Scientist: What is the target, and where on it does the binder sit? The sequences are these.
Target, a MobA/MobL family protein from Acinetobacter: MASYHFSVKSKNKGYATGHYLYISRLMQYEGIRKTSNETIEHIEPGRCMPAFVKDPIDFWQAADTYERANAKAYMEYEIALPNEFTSEQRKTLIETFLDKHIVPQQYPHSYAIHNVKSRISGEDQPHCHLMFSLKADDGIERSAEQYFKRYNPQDPAKGGAKKIQLQDGHEDYSTFLIYIRKQWENHLNDALAQHCPCLLYTFDAADDLTRVD
Starting binder, a minibinder of 93 residues: SREREKRRRLERESRIIERELEELERKPDIELVAEIFDRLLKRFMEEPDEKLKQLIKRFKSILEKQESSYPKHAKLVRIIIKYARILIPILEQ

The predicted pose of the binder on its target:
Amino acid sequence: MASYHFSVKSKNKGYATGHYLYISRLMQYEGIRKTSNETIEHIEPGRCMPAFVKDPIDFWQAADTYERANAKAYMEYEIALPNEFTSEQRKTLIETFLDKHIVPQQYPHSYAIHNVKSRISGEDQPHCHLMFSLKADDGIERSAEQYFKRYNPQDPAKGGAKKIQLQDGHEDYSTFLIYIRKQWENHLNDALAQHCPCLLYTFDAADDLTRVD
Amino acid sequence: SREREKRRRLERESRIIERELEELERKPDIELVAEIFDRLLKRFMEEPDEKLKQLIKRFKSILEKQESSYPKHAKLVRIIIKYARILIPILEQ
């Protein structure tokens, strides 16, 4: 494992549809040989999607169409994954993390797990590309246009979905970033302990690795 | 400057895409279709601009003209045409 990289970005209106197509494009190339050293291990086109969505691209197109110009259309997490895991273990690792940190808020989201070979080392570098909206699905049926309107606390059925900020419940956004990166680190280390016990045994003796004999 | 270097890189990438589109127009090639689509999407994620819109429109037009030329990959070509159709209005905002 080269690193435990966890990147958090927000993106403006106009970028969501293209980003969704980018992370999912390799699913569309079934039966075609590519010269790229990038492969897709898994794609989840949409979870927690509101009722107006028939195809997950509908949500991201609606975000690019109906979000206010000054609003962020989606959040992006880019997460390095362990080489030591199988493809199925990486999928489970991601889904259990999202079940804890994304699904409780009902954020509409899409993710893909890509694997690309490092140009420097030649080793596989699996990553998760997650995109999610802060406009949480509350189960109220809305058109695409209504979903992105301002929330109406007096009558939620007449307004848009509520935007739930990531830093809610934290002192500020920087504190949230420290928190979520620590949550990923703990989640990853717990999974490594479960699937790769001798690797963790080596980590426990990191300062004395040359003395394990 | 960083902005000047970025602009020059985008111009080089545009010329690559343009040459690939010319090649595709002369001869249907499903692997080239996928390669061009990958380049267009990577550009969309970095810098969605007027040049990108022009390239996507040209790509869509070529694929629409060639649609019957891909019998083993007809579904993929229709999907790519659909996606190009979706992206163009977003770039017009």

Colleague: The target belongs to a family of proteins that help mobilize plasmids, and this sequence may be only one domain of it. The site is mostly helical. One helix offers T17, G18, L21 and Y22, and leads on to L26 and M27. Helical I57, Q61 and D64 lie alongside, and loops add G14, I32 and R33. So there is a greasy center with polar and charged edges. The structures and the binding outcomes alike are a model's estimates; nothing here has been measured.

Scientist: How does the starting binder use that site?

Colleague: Mainly through helices 2 and 4. From helix 2, L41 meets L21, Y22 and R25, F44 rests on G18, M45 touches H19 and Y22, and D38 forms salt bridges with R25 and K34. From helix 4, Y83 meets L21 and I57, L87 reaches T17 and L21, and I90 sits against G14, T17 and D64.

Scientist: Take D38E + I90Y first, one mutation in each of those helices. What happens?

Colleague: Predicted binding is greatly reduced, so the starting binder stays the current lead. D38 pairs with R25 and K34, while E38 pairs with R33 instead. I90 loses its contacts with T17 and D64, and Y90 hydrogen-bonds to the backbone of K13. The larger, more polar tyrosine may suit that spot poorly, but the two mutations can't be separated.

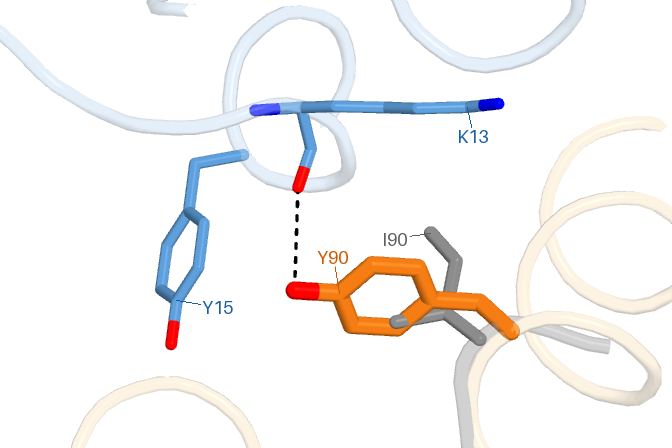
I90Y, with the old binder laid onto the new pose, near target residues K13 and Y15; the old side chain is gray, the new one orange and the target blue. Each close-up shows one of several predicted models, with close polar atoms joined by dashes; only those that persist from model to model count as bonds in the text.

Scientist: And A34M + L87V, again one in helix 2 and one in helix 4?

Colleague: This design is predicted to bind much more weakly, and the lead is kept. A34 is small and lies against Y29; M34 shifts to I32. L87 fills space by T17 and L21, whereas V87 makes only slight contact with G14. Valine's smaller side chain probably leaves that greasy patch less well covered, though M34 may share the blame.

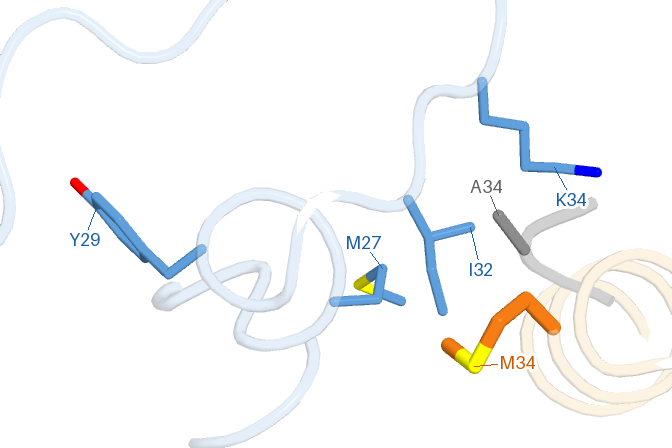
A34M, with target residues M27, Y29, I32 and K34.

Scientist: What about E35K + L87E?

Colleague: The pair is predicted to destabilize the complex badly, and it is dropped. E35 has little contact with the target, near T35, while K35 lies against R33. L87 again gives up T17 and L21, and E87 ends up near D64. Each mutation puts like charges close together, which is a likely cost, but the pair doesn't show which matters more.

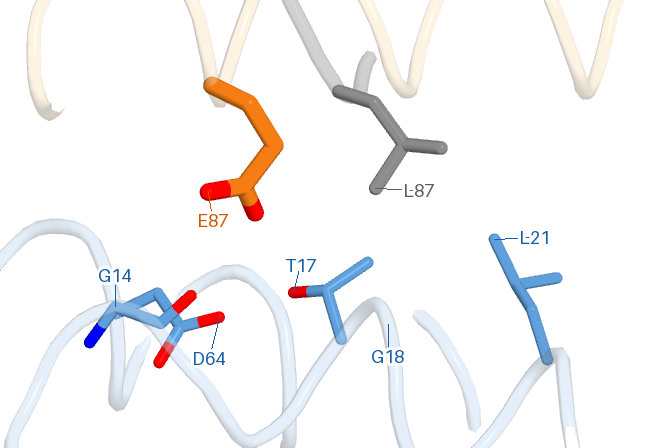
L87E, with target residues G14, T17, G18, L21 and D64.

Scientist: Now A34W alone, in helix 2?

Colleague: Predicted affinity falls, and the lead is unchanged. W34 touches R25, Q28, Y29 and I32, far more than A34 does, but the backbone hydrogen bond from position 34 to Y29 disappears. More contact doesn't bring better predicted binding here; perhaps the space is too tight for so large a side chain.

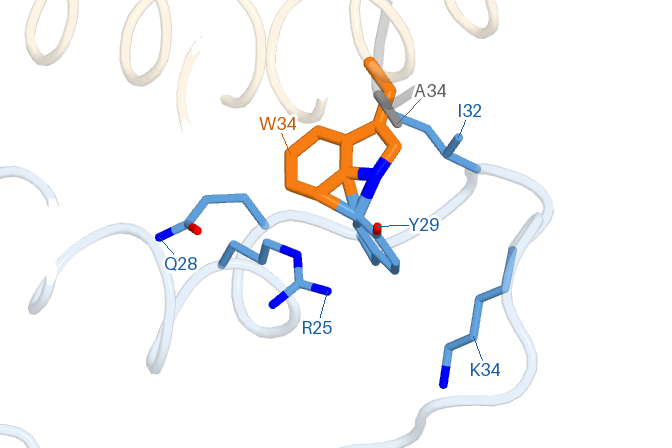
A34W, with target residues R25, Q28, Y29, I32 and K34.

Scientist: F37W, also in helix 2?

Colleague: It is predicted to improve binding, and it becomes the current lead. F37 only grazes Y29. W37 lies firmly against Y29 and its side chain hydrogen-bonds to Q28. A larger aromatic that can also hydrogen-bond plausibly makes better use of this edge.

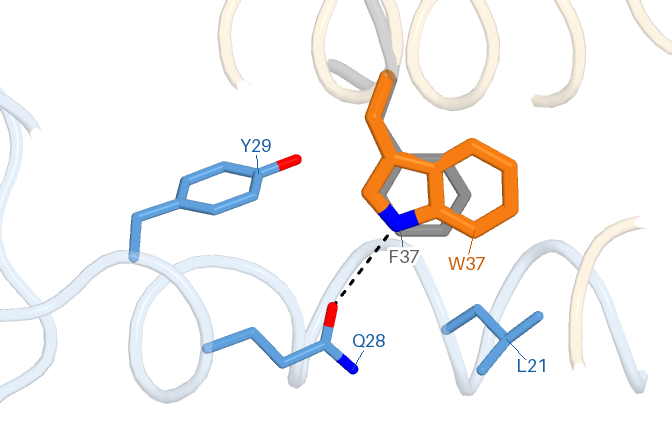
F37W, with target residues L21, Q28 and Y29.

Scientist: With W37 in place, what does L76A do in helix 4?

Colleague: Predicted binding is essentially unchanged, so the mutation isn't carried forward. L76 rests on Q28; A76 has only faint contact with Q28, E30 and I32. Elsewhere, E35 gains a salt bridge with K34 and H73 a hydrogen bond to the backbone of G31, which may offset the lost packing.

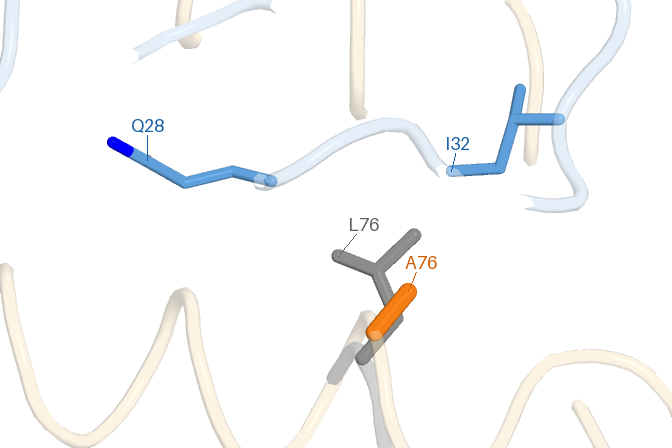
L76A, with target residues Q28 and I32.

Scientist: L41Q, in the middle of helix 2?

Colleague: The complex is predicted to be strongly destabilized, and the lead stays. L41 packs against L21, Y22 and R25. Q41 keeps R25 and hydrogen-bonds to the backbone of L21, but loses its packing there and on Y22. One polar contact probably can't replace a greasy side chain at the center.

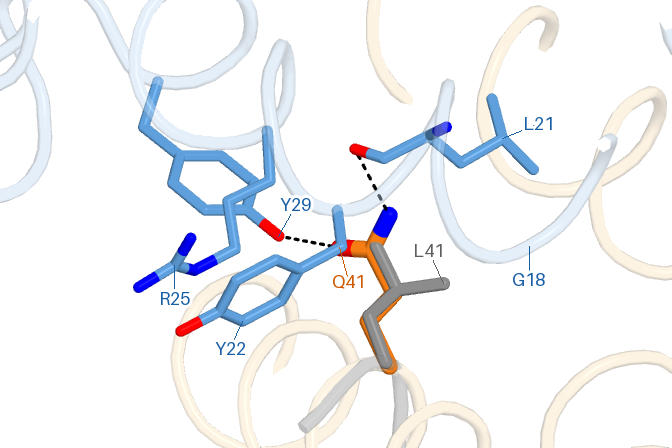
L41Q, with target residues G18, L21, Y22, R25 and Y29.

Scientist: I30Y + M45Y puts a tyrosine near each end of helix 2's contact surface. How does it fare?

Colleague: Much worse: predicted affinity drops steeply, and both mutations are left out. Yet Y30 still touches I32 as I30 does, and Y45 keeps M45's contacts with H19 and Y22 while adding a hydrogen bond to E76. The contacts don't explain the loss.

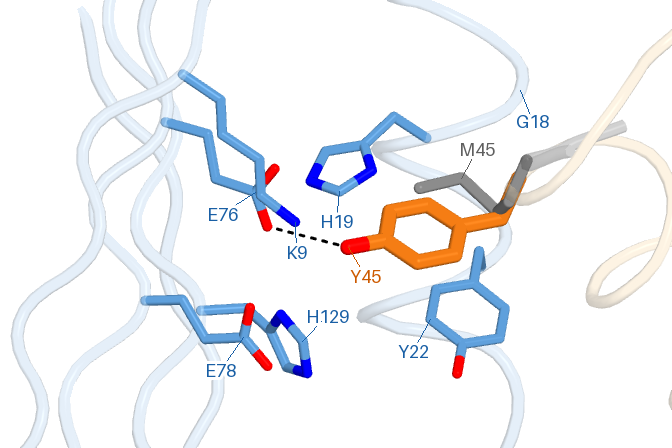
M45Y, with target residues K9, G18, H19, Y22, E76, E78 and H129.

Scientist: A34V + I90L looks milder in size. Does it behave that way?

Colleague: No, this design is predicted to bind far more weakly, and the lead remains. V34 keeps Y29 and adds I32. L90 keeps T17 and D64 but loses G14, and Q93 gives up its hydrogen bond to the backbone of D64. Those losses may contribute, but the blame can't be divided between the two mutations.

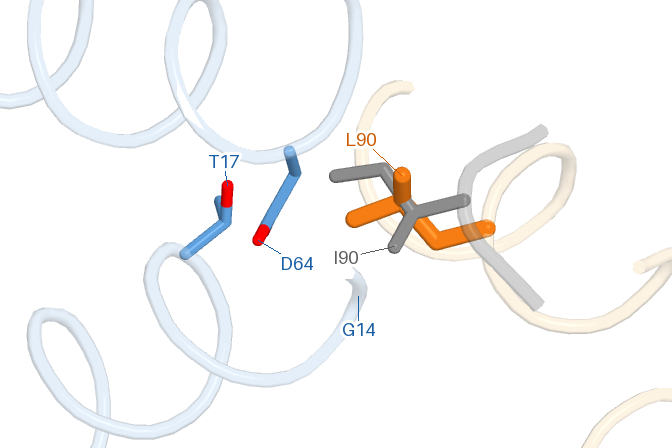
I90L, with target residues G14, T17 and D64.

Scientist: Back to position 41, with L41Y?

Colleague: Predicted binding is reduced severely, so L41 stays. It has the same partners as before, L21, Y22 and R25, but the model can't place Y41 reliably, so there are no new contacts to interpret. Tyrosine's extra bulk and polarity may be hard to accommodate.

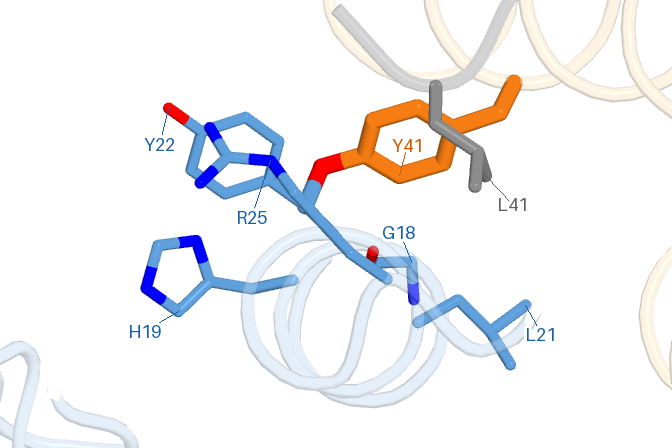
L41Y, with target residues G18, H19, L21, Y22 and R25.

Scientist: D38A + Y83M, across helices 2 and 4?

Colleague: The pair is predicted to impair binding heavily, and it is rejected. D38 has a salt bridge with R25 and contacts Y29; A38 has neither and lies against R33. Y83 spans L21 and I57, while M83 keeps only L21. Losing a negative charge beside arginines is a likely cost, but the change at 83 comes with it.

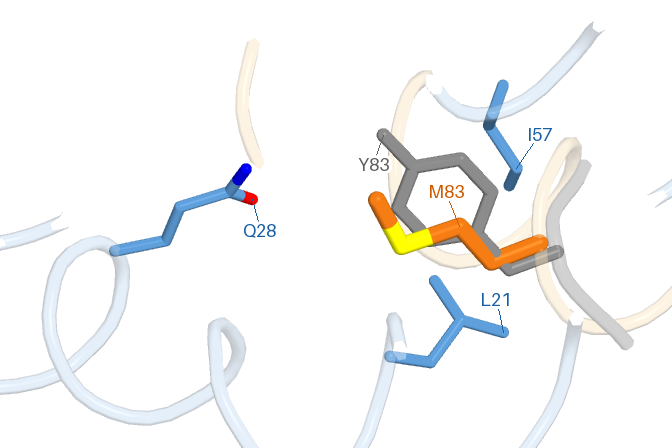
Y83M, with target residues L21, Q28 and I57.

Scientist: F44K, toward the end of helix 2?

Colleague: It is predicted to bind more weakly, and the lead keeps F44. The phenylalanine covers Y15 and G18. K44 hydrogen-bonds to the backbone of G14 but loses both of those contacts. Here the new polar contact apparently doesn't repay the lost aromatic surface.

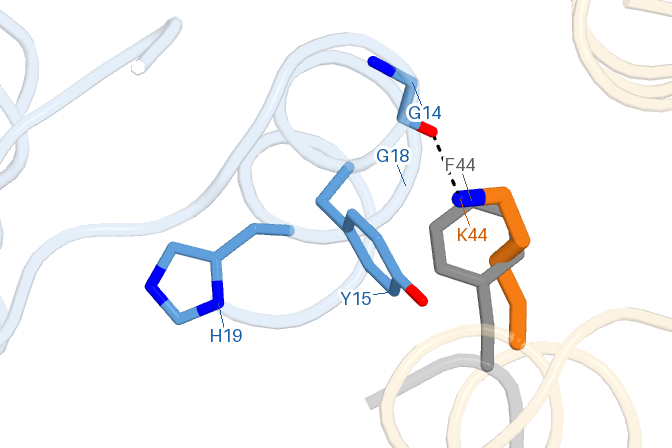
F44K, with target residues G14, Y15, G18 and H19.

Scientist: M45Q + K53L, the second of them in helix 3?

Colleague: Predicted affinity rises, and this design is the new current lead. M45 sits on H19 and Y22. Q45 keeps both and adds side-chain hydrogen bonds to H19 and to the backbone of G18. Position 53 has no steady target contact before or after, so the visible gains are at 45, though a contribution from L53 can't be excluded.

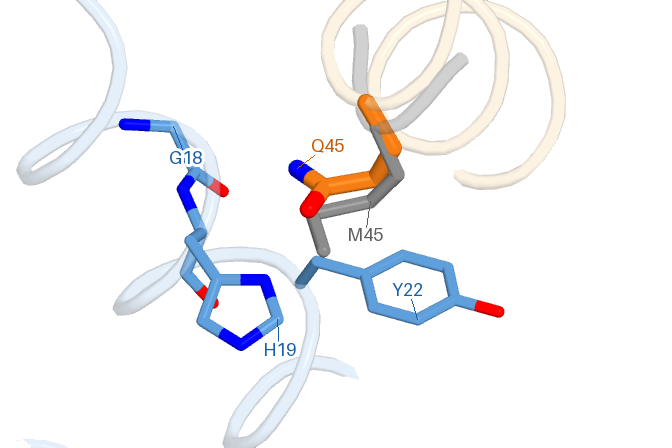
M45Q, with target residues G18, H19 and Y22.

Scientist: Y83D, on its own this time?

Colleague: Predicted binding is reduced, and Y83 is retained. D83 still reaches L21 but no longer I57. E35 gains a salt bridge with R33, yet that doesn't rescue the design. A short, charged side chain is probably a poor match for greasy L21 and I57.

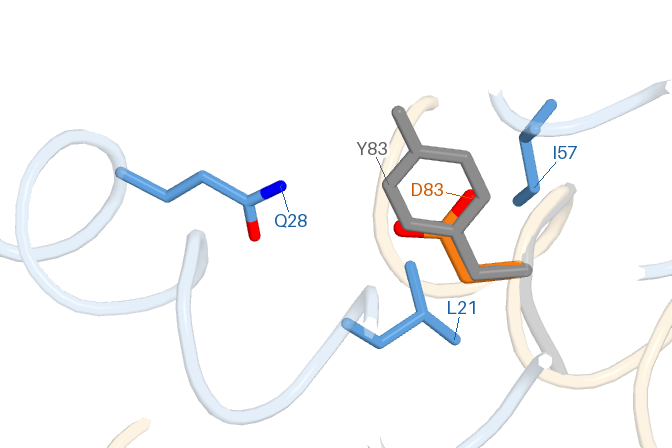
Y83D, with target residues L21, Q28 and I57.

Scientist: F44W + P48I, at the end of helix 2 and in the loop after it?

Colleague: The pair is predicted to stabilize the complex, and it takes over as the current lead. W44 keeps F44's contact with G18 and adds a hydrogen bond to the backbone of G14. P48 touches Y15; I48 touches G14 as well, and its backbone hydrogen-bonds to Y15. Unlike proline, isoleucine has a backbone NH to offer, which may help, but the two mutations aren't tested apart.

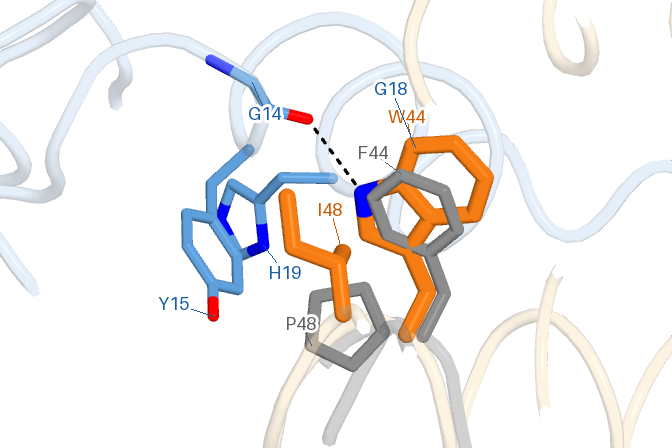
F44W + P48I, with target residues G14, Y15, G18 and H19.

Scientist: And L41F + E47W, on that lead?

Colleague: It is predicted to bind far more weakly, and neither mutation is kept. F41 holds on to L21 and Y22 and adds G18, while W47 touches Y15 as lightly as E47 does. A34 loses I32, D38 loses M27 and L76 loses L26, so the surrounding fit may be disturbed. The pair leaves the cause open.

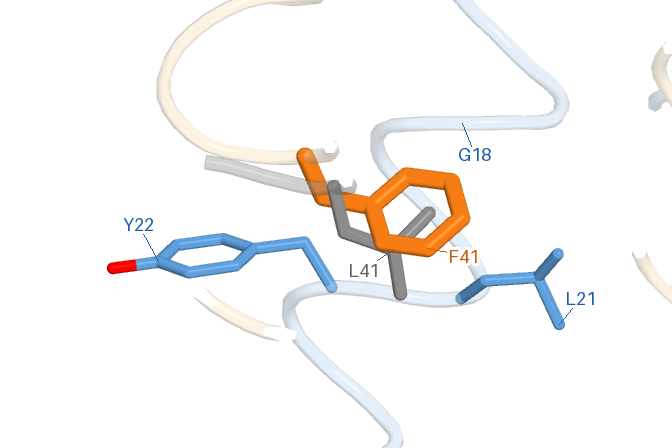
L41F, with target residues G18, L21 and Y22.

Scientist: So which design is best overall?

Colleague: The one carrying F37W, M45Q, K53L, F44W and P48I, predicted to bind much more tightly than the start. Its sequence is:
SREREKRRRLERESRIIERELEELERKPDIELVAEIWDRLLKRWQEEIDEKLLQLIKRFKSILEKQESSYPKHAKLVRIIIKYARILIPILEQ

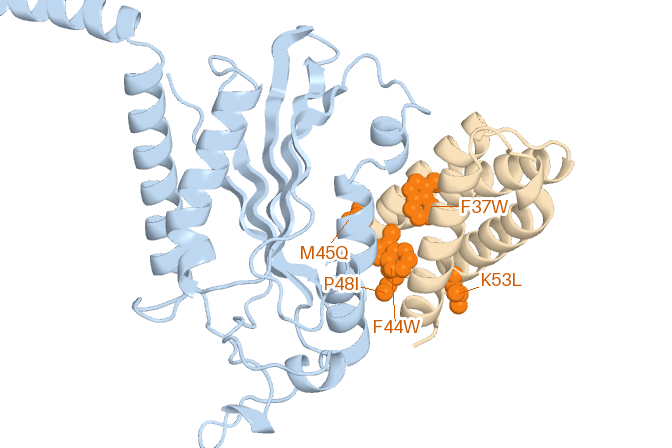
The whole final complex, with the target pale blue, the binder pale orange and the side chains that differ from the start as orange spheres.

Scientist: What does this target want from a binder?

Colleague: The predictions favor a greasy core facing L21, Y22 and I57. L41 is the clearest case: glutamine and tyrosine each fail there alone, and phenylalanine fails alongside E47W. Y83 should stay large and aromatic, since aspartate is worse alone and methionine is worse in a pair. L87 and I90 also look best left alone, though every change to them comes with another mutation.

Around that core, side chains that combine surface with a hydrogen bond do well. Tryptophan at 37 is favored on its own evidence; tryptophan at 44, glutamine at 45 and isoleucine at 48 are favored only as parts of pairs. Lysine at 44 shows that a hydrogen bond without the aromatic surface falls short. Keep 34 small, because tryptophan is worse there alone and methionine and valine are worse in pairs. An aspartate at 38 suits the nearby arginines, with the same caveat about pairs. Position 76 tolerates alanine. Avoid bulk at 34, polar groups in the core, and negative charge near D64.